Interviewer: The target is elongation factor 1-beta from the TACK group.

Target sequence: MGKVLVLVRLLPEDVETTPETLLERVKEKLPEIYEVLRHQAEPIAFGLQALRMIIAMPEEYIGGTNELEEILSQVQGVSQVDVLNVSRAL

Starting binder: QKYFDFSELGKESEKIEERAKKYVKKNPDEKFSFDPDADSLEEFLNYLRALGFSEDELKKIAEKLKGYSQEEIRNGAEMFQMIVRERYQ

Every structure and binding effect here is predicted by computation, not measured.

The first variant combines Asp5Asn, Glu78Lys and Met79Phe in the binder. Asp5 grazes target Ser87, Glu78 forms salt bridges with target Arg38 and Arg52, and Met79 rests on target Leu5, Val6, Leu7, Ile54 and Asn85. Is it predicted to bind more tightly than the starting design, our incumbent?

Designer: No, far less tightly, and no reliable pose emerges. Lysine facing two arginines probably repels them, and a rigid ring may fit poorly where methionine bends, but the effects can't be separated.

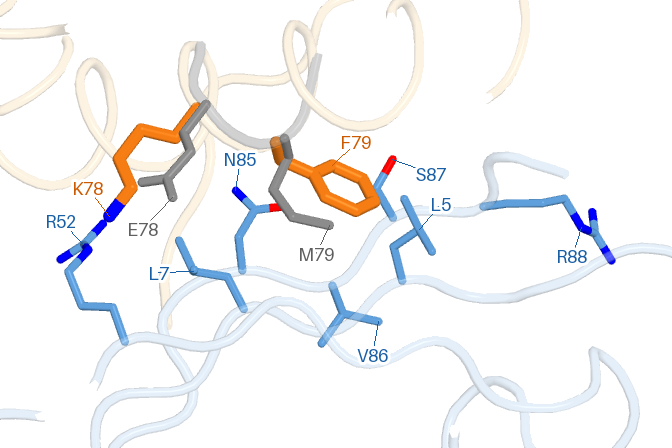
Met79Phe and Glu78Lys overlaid on the earlier pose, with old side chains gray, new ones orange, and target residues including Leu5, Leu7 and Arg52 blue. Each close-up shows one of several predicted models, with close polar atoms joined by dashes; the text follows the consensus of the predictions, so the two can differ.

Interviewer: Take Asn75Val, Met82Pro and Arg87Met. Asn75 hydrogen-bonds to target Arg52 and touches Leu7 and Leu84. Met82 covers target Leu5, Leu37, Arg38 and Ile54, while Arg87 skims target Leu90. Say whether these raise predicted binding.

Designer: They don't; they lower it sharply, leaving the placement uncertain. Valine has no side-chain hydrogen bond to offer, and proline likely disrupts the binder's fourth helix.

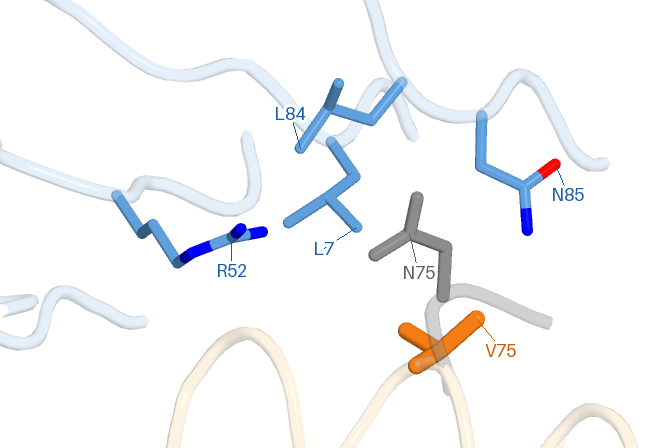
Asn75Val with target Leu7, Arg52, Leu84 and Asn85.

Interviewer: Asp5Leu and Asn75Met replace the light touch on target Ser87 and the partner of target Arg52. Is that a predicted improvement or a regression?

Designer: A large regression, again without a dependable pose. Losing the amide at 75 is a plausible cause, though Asp5Leu could contribute.

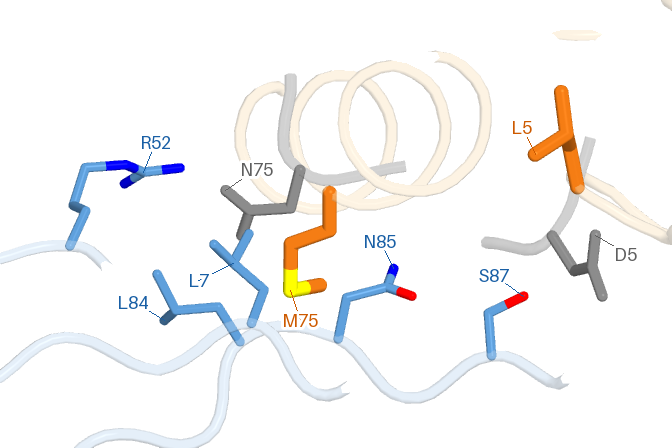
Asn75Met and Asp5Leu overlaid on the earlier pose, with target Leu7, Arg52 and Ser87.

Interviewer: Next come Gln1Met, Tyr3His and Glu71Leu. Gln1 brushes target Val83, Tyr3 lies along target Val83 through Val86, and Glu71 pairs with target Arg9. Is the modelled binding tighter?

Designer: No, weaker. Met1 makes only glancing contact, His3 keeps just target Asn85 and Val86, and Leu71 has no steady partner. Binder Asn75 also loses its bond to target Arg52. Any of these losses could matter.

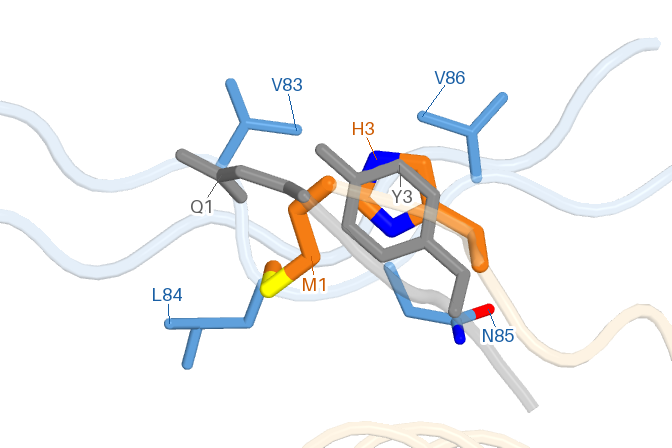
Tyr3His and Gln1Met with target Val83 through Val86.

Interviewer: Asn75Thr and Met79Phe change two residues that touch target Leu7, the first also bonding to Arg52. Do they raise predicted binding?

Designer: They don't; it falls steeply, and the binder finds no convincing position. Threonine is polar but may be too short to stand in for asparagine. Phe79 is an equally possible culprit.

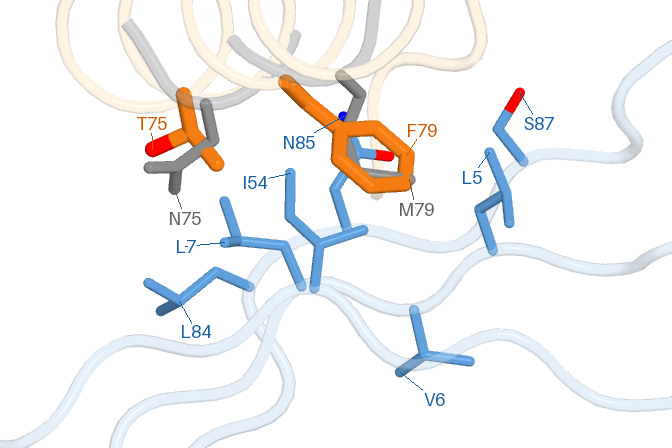
Met79Phe and Asn75Thr with target Leu5, Leu7, Ile54 and Leu84.

Interviewer: What about Asn75Phe alone, at that spot among target Leu7, Arg52 and Leu84? Improvement or regression?

Designer: A large predicted regression, with no trustworthy pose. This isolates position 75. Despite the neighboring leucines, the site seems to need asparagine's particular size and hydrogen bonding more than extra hydrophobic surface.

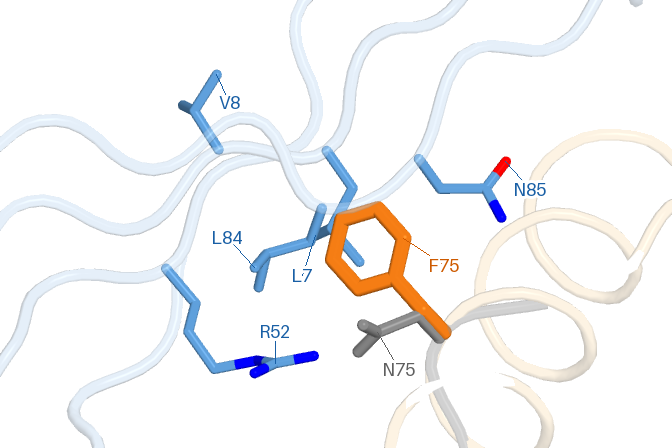
Asn75Phe overlaid on the earlier pose, with target Leu7, Arg52 and Leu84.

Interviewer: Gln1Asn and Tyr3Leu alter the binder's opening loop, where Gln1 grazes target Val83 and Tyr3 spans Val83 through Val86. Is this variant expected to bind more tightly?

Designer: No, less tightly. Asn1 makes no lasting contact, and Leu3 reaches only target Asn85. A broad ring probably covers this strand better than leucine does.

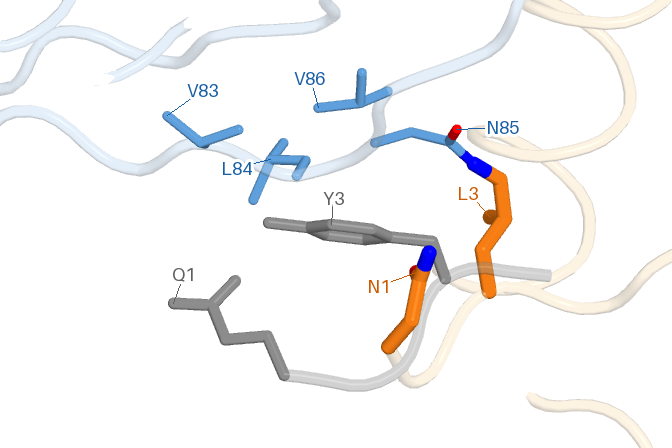
Tyr3Leu and Gln1Asn with target Val83 through Val86.

Interviewer: Binder Ile83 sits against target Ala89. Say whether Ile83Trp raises predicted binding.

Designer: It does, and this variant becomes the incumbent. Trp83 contacts target Leu5 and Leu90, so the larger ring likely fills hydrophobic space that isoleucine leaves open. Binder Phe6 also settles onto target Leu5 and Ser87, and Asp5 hydrogen-bonds to that serine. Binder Glu71 loses its salt bridge to target Arg9, which suggests that pairing is dispensable.

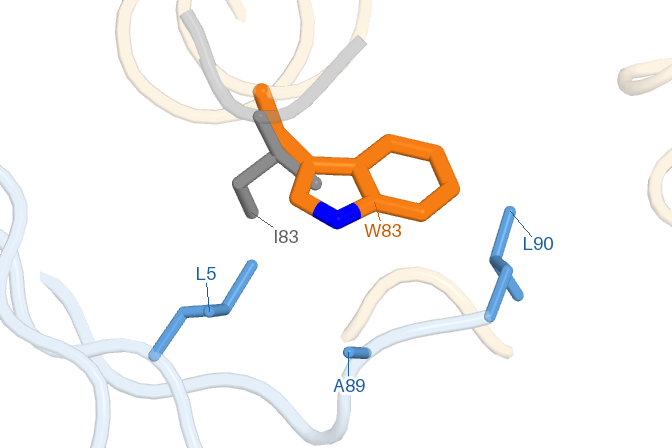
Ile83Trp with target Leu5, Ala89 and Leu90.

Interviewer: Now Phe4Thr, Asn75Ser and Glu86Leu. Phe4's backbone bonds to target Asn85, Asn75 bonds to target Arg52, and Glu86 touches target Leu37 and pairs with Arg38. Is this a predicted improvement over the incumbent, or a regression?

Designer: A large regression, with a shifted pose. Thr4 keeps the backbone bond, but Ser75 only brushes its neighbors, and Leu86 meets target Leu5 and Leu37 without the salt bridge. Binder Glu71 pairs with target Arg52 but also nears the like-charged Glu42. Serine may be too short to anchor the helix, though it isn't tested alone.

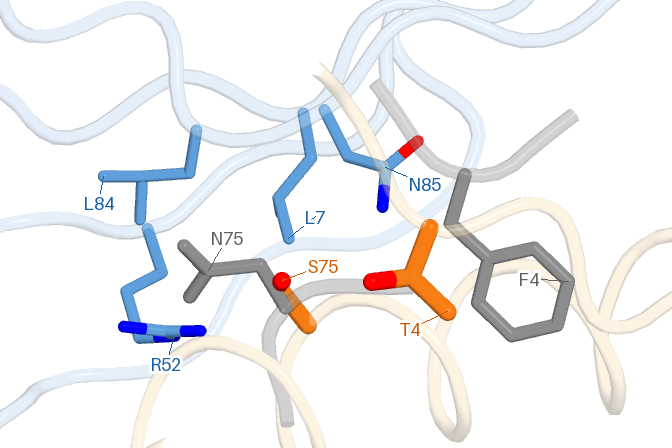
Asn75Ser and Phe4Thr with target Leu7, Arg52, Leu84 and Asn85.

Interviewer: Consider Gly76Glu with Glu78Lys. Gly76 just reaches target Asn85, while Glu78 touches target Leu7 and pairs with Arg52. Is predicted binding tighter?

Designer: No, much weaker, and the binder docks differently. Glu76 has no stable contact, and Lys78 ends up by target Ser87 and Leu90. Both variants with Lys78 fare badly, consistent with target Arg52 needing an acidic partner.

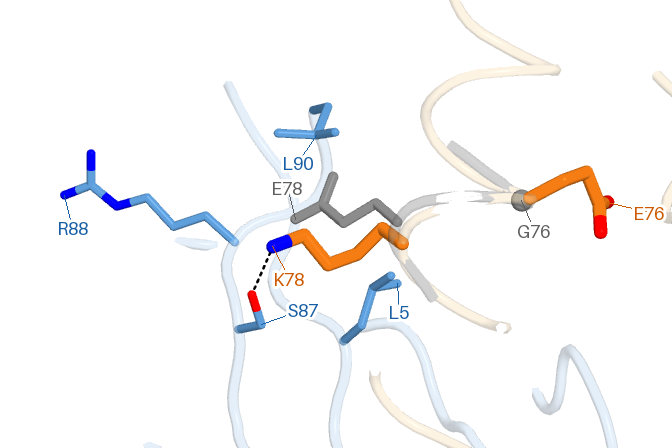
Glu78Lys and Gly76Glu with target Leu5, Ser87, Arg88 and Leu90.

Interviewer: Binder Phe6 leans on target Leu5, Ser87 and Leu90, with a backbone bond to Ser87. Does Phe6Gln raise predicted binding?

Designer: It doesn't; it lowers it. Gln6 retains only target Leu90. The ring probably covers the hydrophobic patch and steadies the loop in a way that flexible, polar glutamine cannot.

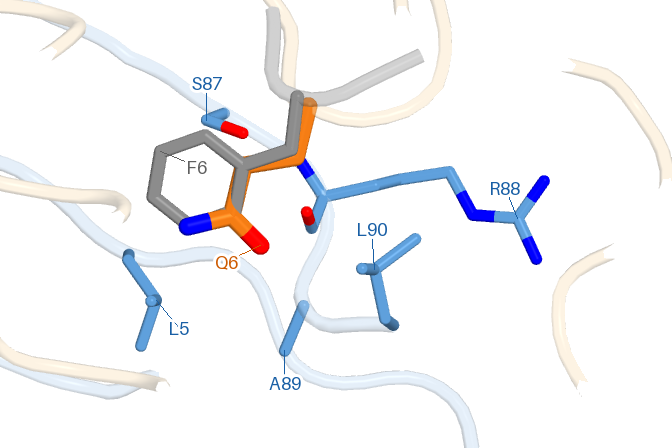
Phe6Gln with target Leu5, Ser87 and Leu90.

Interviewer: Phe6Ala changes that same ring, together with Phe32Asn and Met79Ile. Phe32's backbone bonds to target Gln40, and Met79 spans target Leu5 through Leu7, Ile54, and Asn85 through Ser87. Improvement or regression?

Designer: A predicted regression. Ala6 keeps the backbone bond but loses the packing, Asn32 moves to target Arg38, and Ile79 reaches only target Leu5, Leu7 and Asn85. Thinner packing at 6 and 79 is the likely cost.

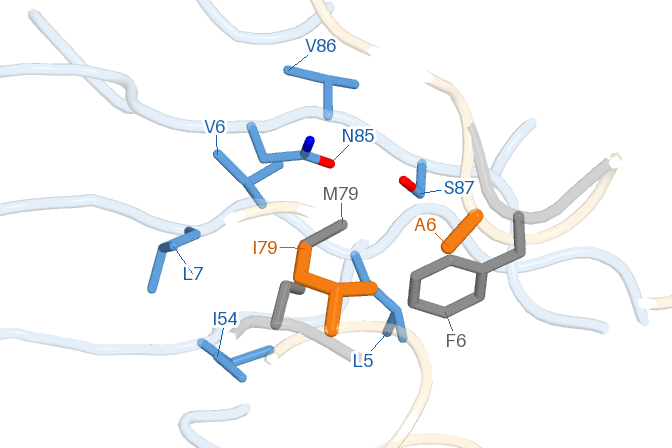
Met79Ile and Phe6Ala with target Leu5, Leu7, Ile54 and Ser87.

Interviewer: Take Gly76Phe, Trp83His and Gln89Tyr. Gly76 skims target Asn85, Trp83 rests on target Leu5 and Leu90, and Gln89 grazes target Arg38. Is the variant predicted to bind more tightly?

Designer: No, far less tightly. His83 keeps both leucines and adds a hydrogen bond to target Ser87, while Phe76 and Tyr89 contribute little contact. However, binder Phe4 and Asp5 lose their bonds to target Asn85 and Ser87. Bulk at 76 or a smaller ring at 83 may unsettle that loop.

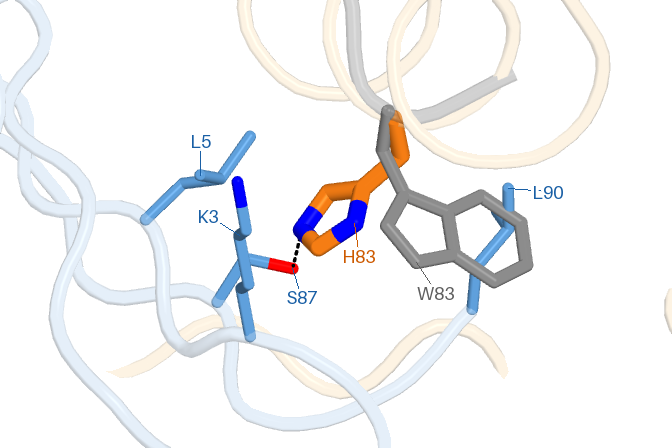
Trp83His with target Lys3, Leu5, Ser87 and Leu90.

Interviewer: Neither binder Lys11 nor Lys60 touches the target steadily. Say whether Lys11Leu with Lys60Glu raises predicted binding.

Designer: It does, giving a new incumbent. Leu11 only brushes target Leu90, and Glu60 stays off the interface. Binder Trp83 gains target Leu37 and Ala89, while Tyr3 loses target Val83 and Leu84. These contacts don't clearly explain the gain. Less positive charge might suit this arginine-bearing face, but that is conjecture.

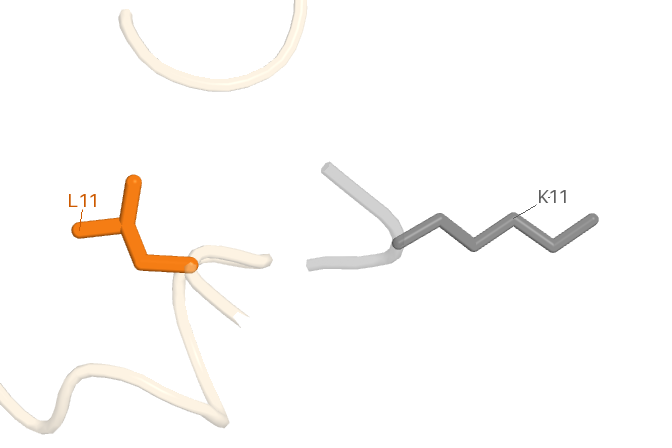
Lys11Leu, with no target residue close enough to be drawn.

Interviewer: Next are Trp83Ile and Arg85Pro. Trp83 now covers target Leu5, Leu37 and Ala89, and Arg85 lies against the like-charged target Arg38. Is that a predicted improvement or a regression?

Designer: A large regression. Ile83 touches target Leu5 and Leu90, and Pro85 has no steady contact. Any relief from repulsion is probably outweighed by giving up the tryptophan and putting proline in the helix.

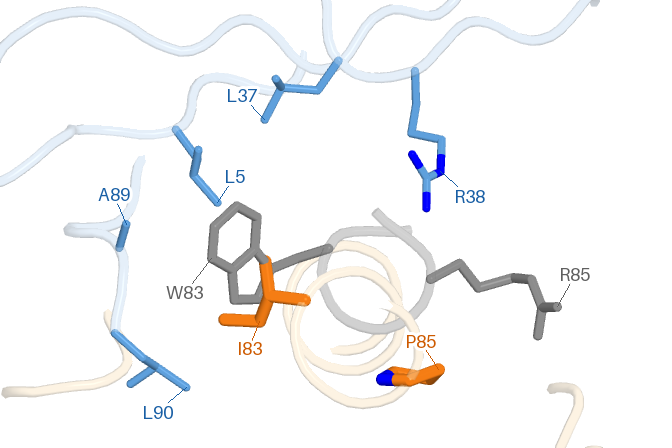
Trp83Ile and Arg85Pro with target Leu5, Leu37, Arg38, Ala89 and Leu90.

Interviewer: Binder Phe32 makes a backbone hydrogen bond to target Gln40. Is the Phe32Thr variant expected to bind more tightly?

Designer: No, about as tightly, so the incumbent stays. Thr32 has no persistent contact, which suggests the bond to target Gln40 adds little.

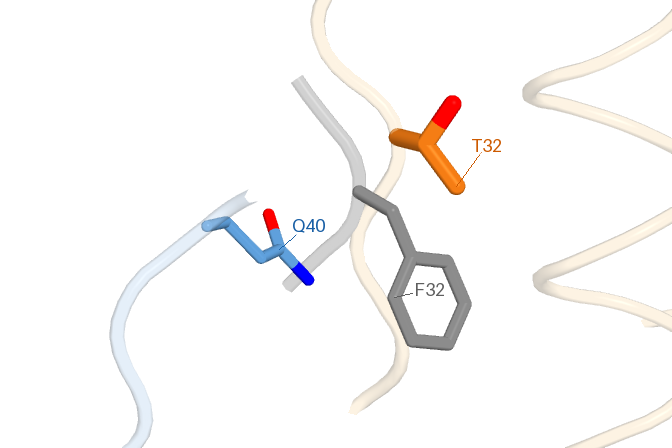
Phe32Thr with target Gln40.

Interviewer: Now Tyr3Phe, Met82Ala and Glu86Tyr. Tyr3 lies on target Asn85 and Val86, Met82 on target Arg38 and Ile54, and Glu86 touches target Leu37 and pairs with Arg38. Do these raise predicted binding?

Designer: They do, and the variant becomes the incumbent. Phe3 keeps the same partners, and Ala82 retains target Arg38. Tyr86 packs against target Glu35 and Leu37 and hydrogen-bonds to Glu35. Binder Gln81 gains a bond to target Arg38, and Trp83 reaches target Lys3. Tyrosine's ring and hydroxyl seem suited to a leucine beside an acid, but no substitution can take sole credit.

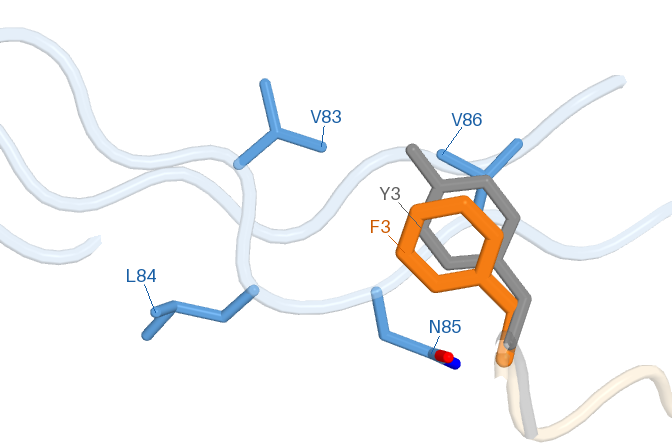
Tyr3Phe with target Val83 through Val86.

Interviewer: Consider Phe4Leu, Met79Phe and Trp83Met. Phe4's backbone bonds to target Asn85, Met79 covers target Leu5 through Leu7, Ile54 and Asn85, and Trp83 touches target Lys3, Leu5 and Ala89. Improvement or regression?

Designer: A large predicted regression, and the pose moves. Leu4 loses steady contact, Phe79 trades target Leu7 and Ile54 for Val86 and Ser87, and Met83 keeps only target Ala89. Binder Asp5 also loses its hold on target Arg88. Altered packing at 79 and 83 may dislodge both helix and loop.

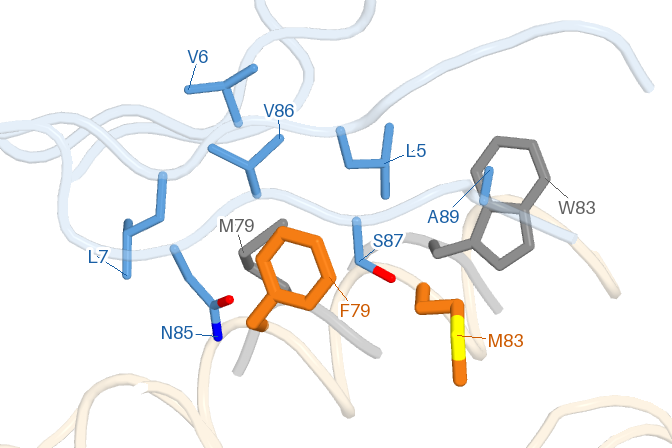
Met79Phe and Trp83Met with target Leu5, Leu7, Asn85 and Ala89.

Interviewer: Which design comes out best overall?

Designer: The one carrying Ile83Trp, Lys11Leu, Lys60Glu, Tyr3Phe, Met82Ala and Glu86Tyr. It is predicted to bind far better than the start, with a confidently modelled interface.

Its sequence is: QKFFDFSELGLESEKIEERAKKYVKKNPDEKFSFDPDADSLEEFLNYLRALGFSEDELKEIAEKLKGYSQEEIRNGAEMFQAWVRYRYQ

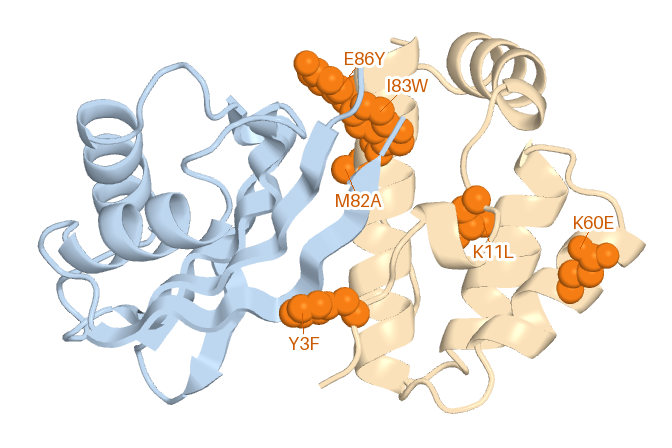
The final complex, with the target pale blue, the binder pale orange, and side chains that differ from the start as orange spheres.

Interviewer: What does this target want from a binder?

Designer: The predictions favor a helix laid across its strands, with a loop running alongside target Leu84 through Ala89. On the helix, they favor Asn75 and an acidic residue at 78, both engaging target Arg52. Flexible Met79 suits the patch around target Leu5, Leu7 and Ile54, and a large tryptophan at 83 covers target Leu5 and Ala89. Tyr86 beside target Glu35 and Leu37 belongs to the best combination, where alanine suffices at 82.

In the loop, they favor phenylalanine or tyrosine at 3 and phenylalanine at 6, with backbone bonds from binder positions 4 and 6 to target Asn85 and Ser87. Binder Asp5 and Glu8 offer negative charge to target Arg88.

They disfavor replacing Asn75, losing the ring at 6, or shrinking Trp83. Lysine at 78, phenylalanine at 79, larger residues at 76 and proline in the helix also look best avoided, though each appears only alongside other substitutions.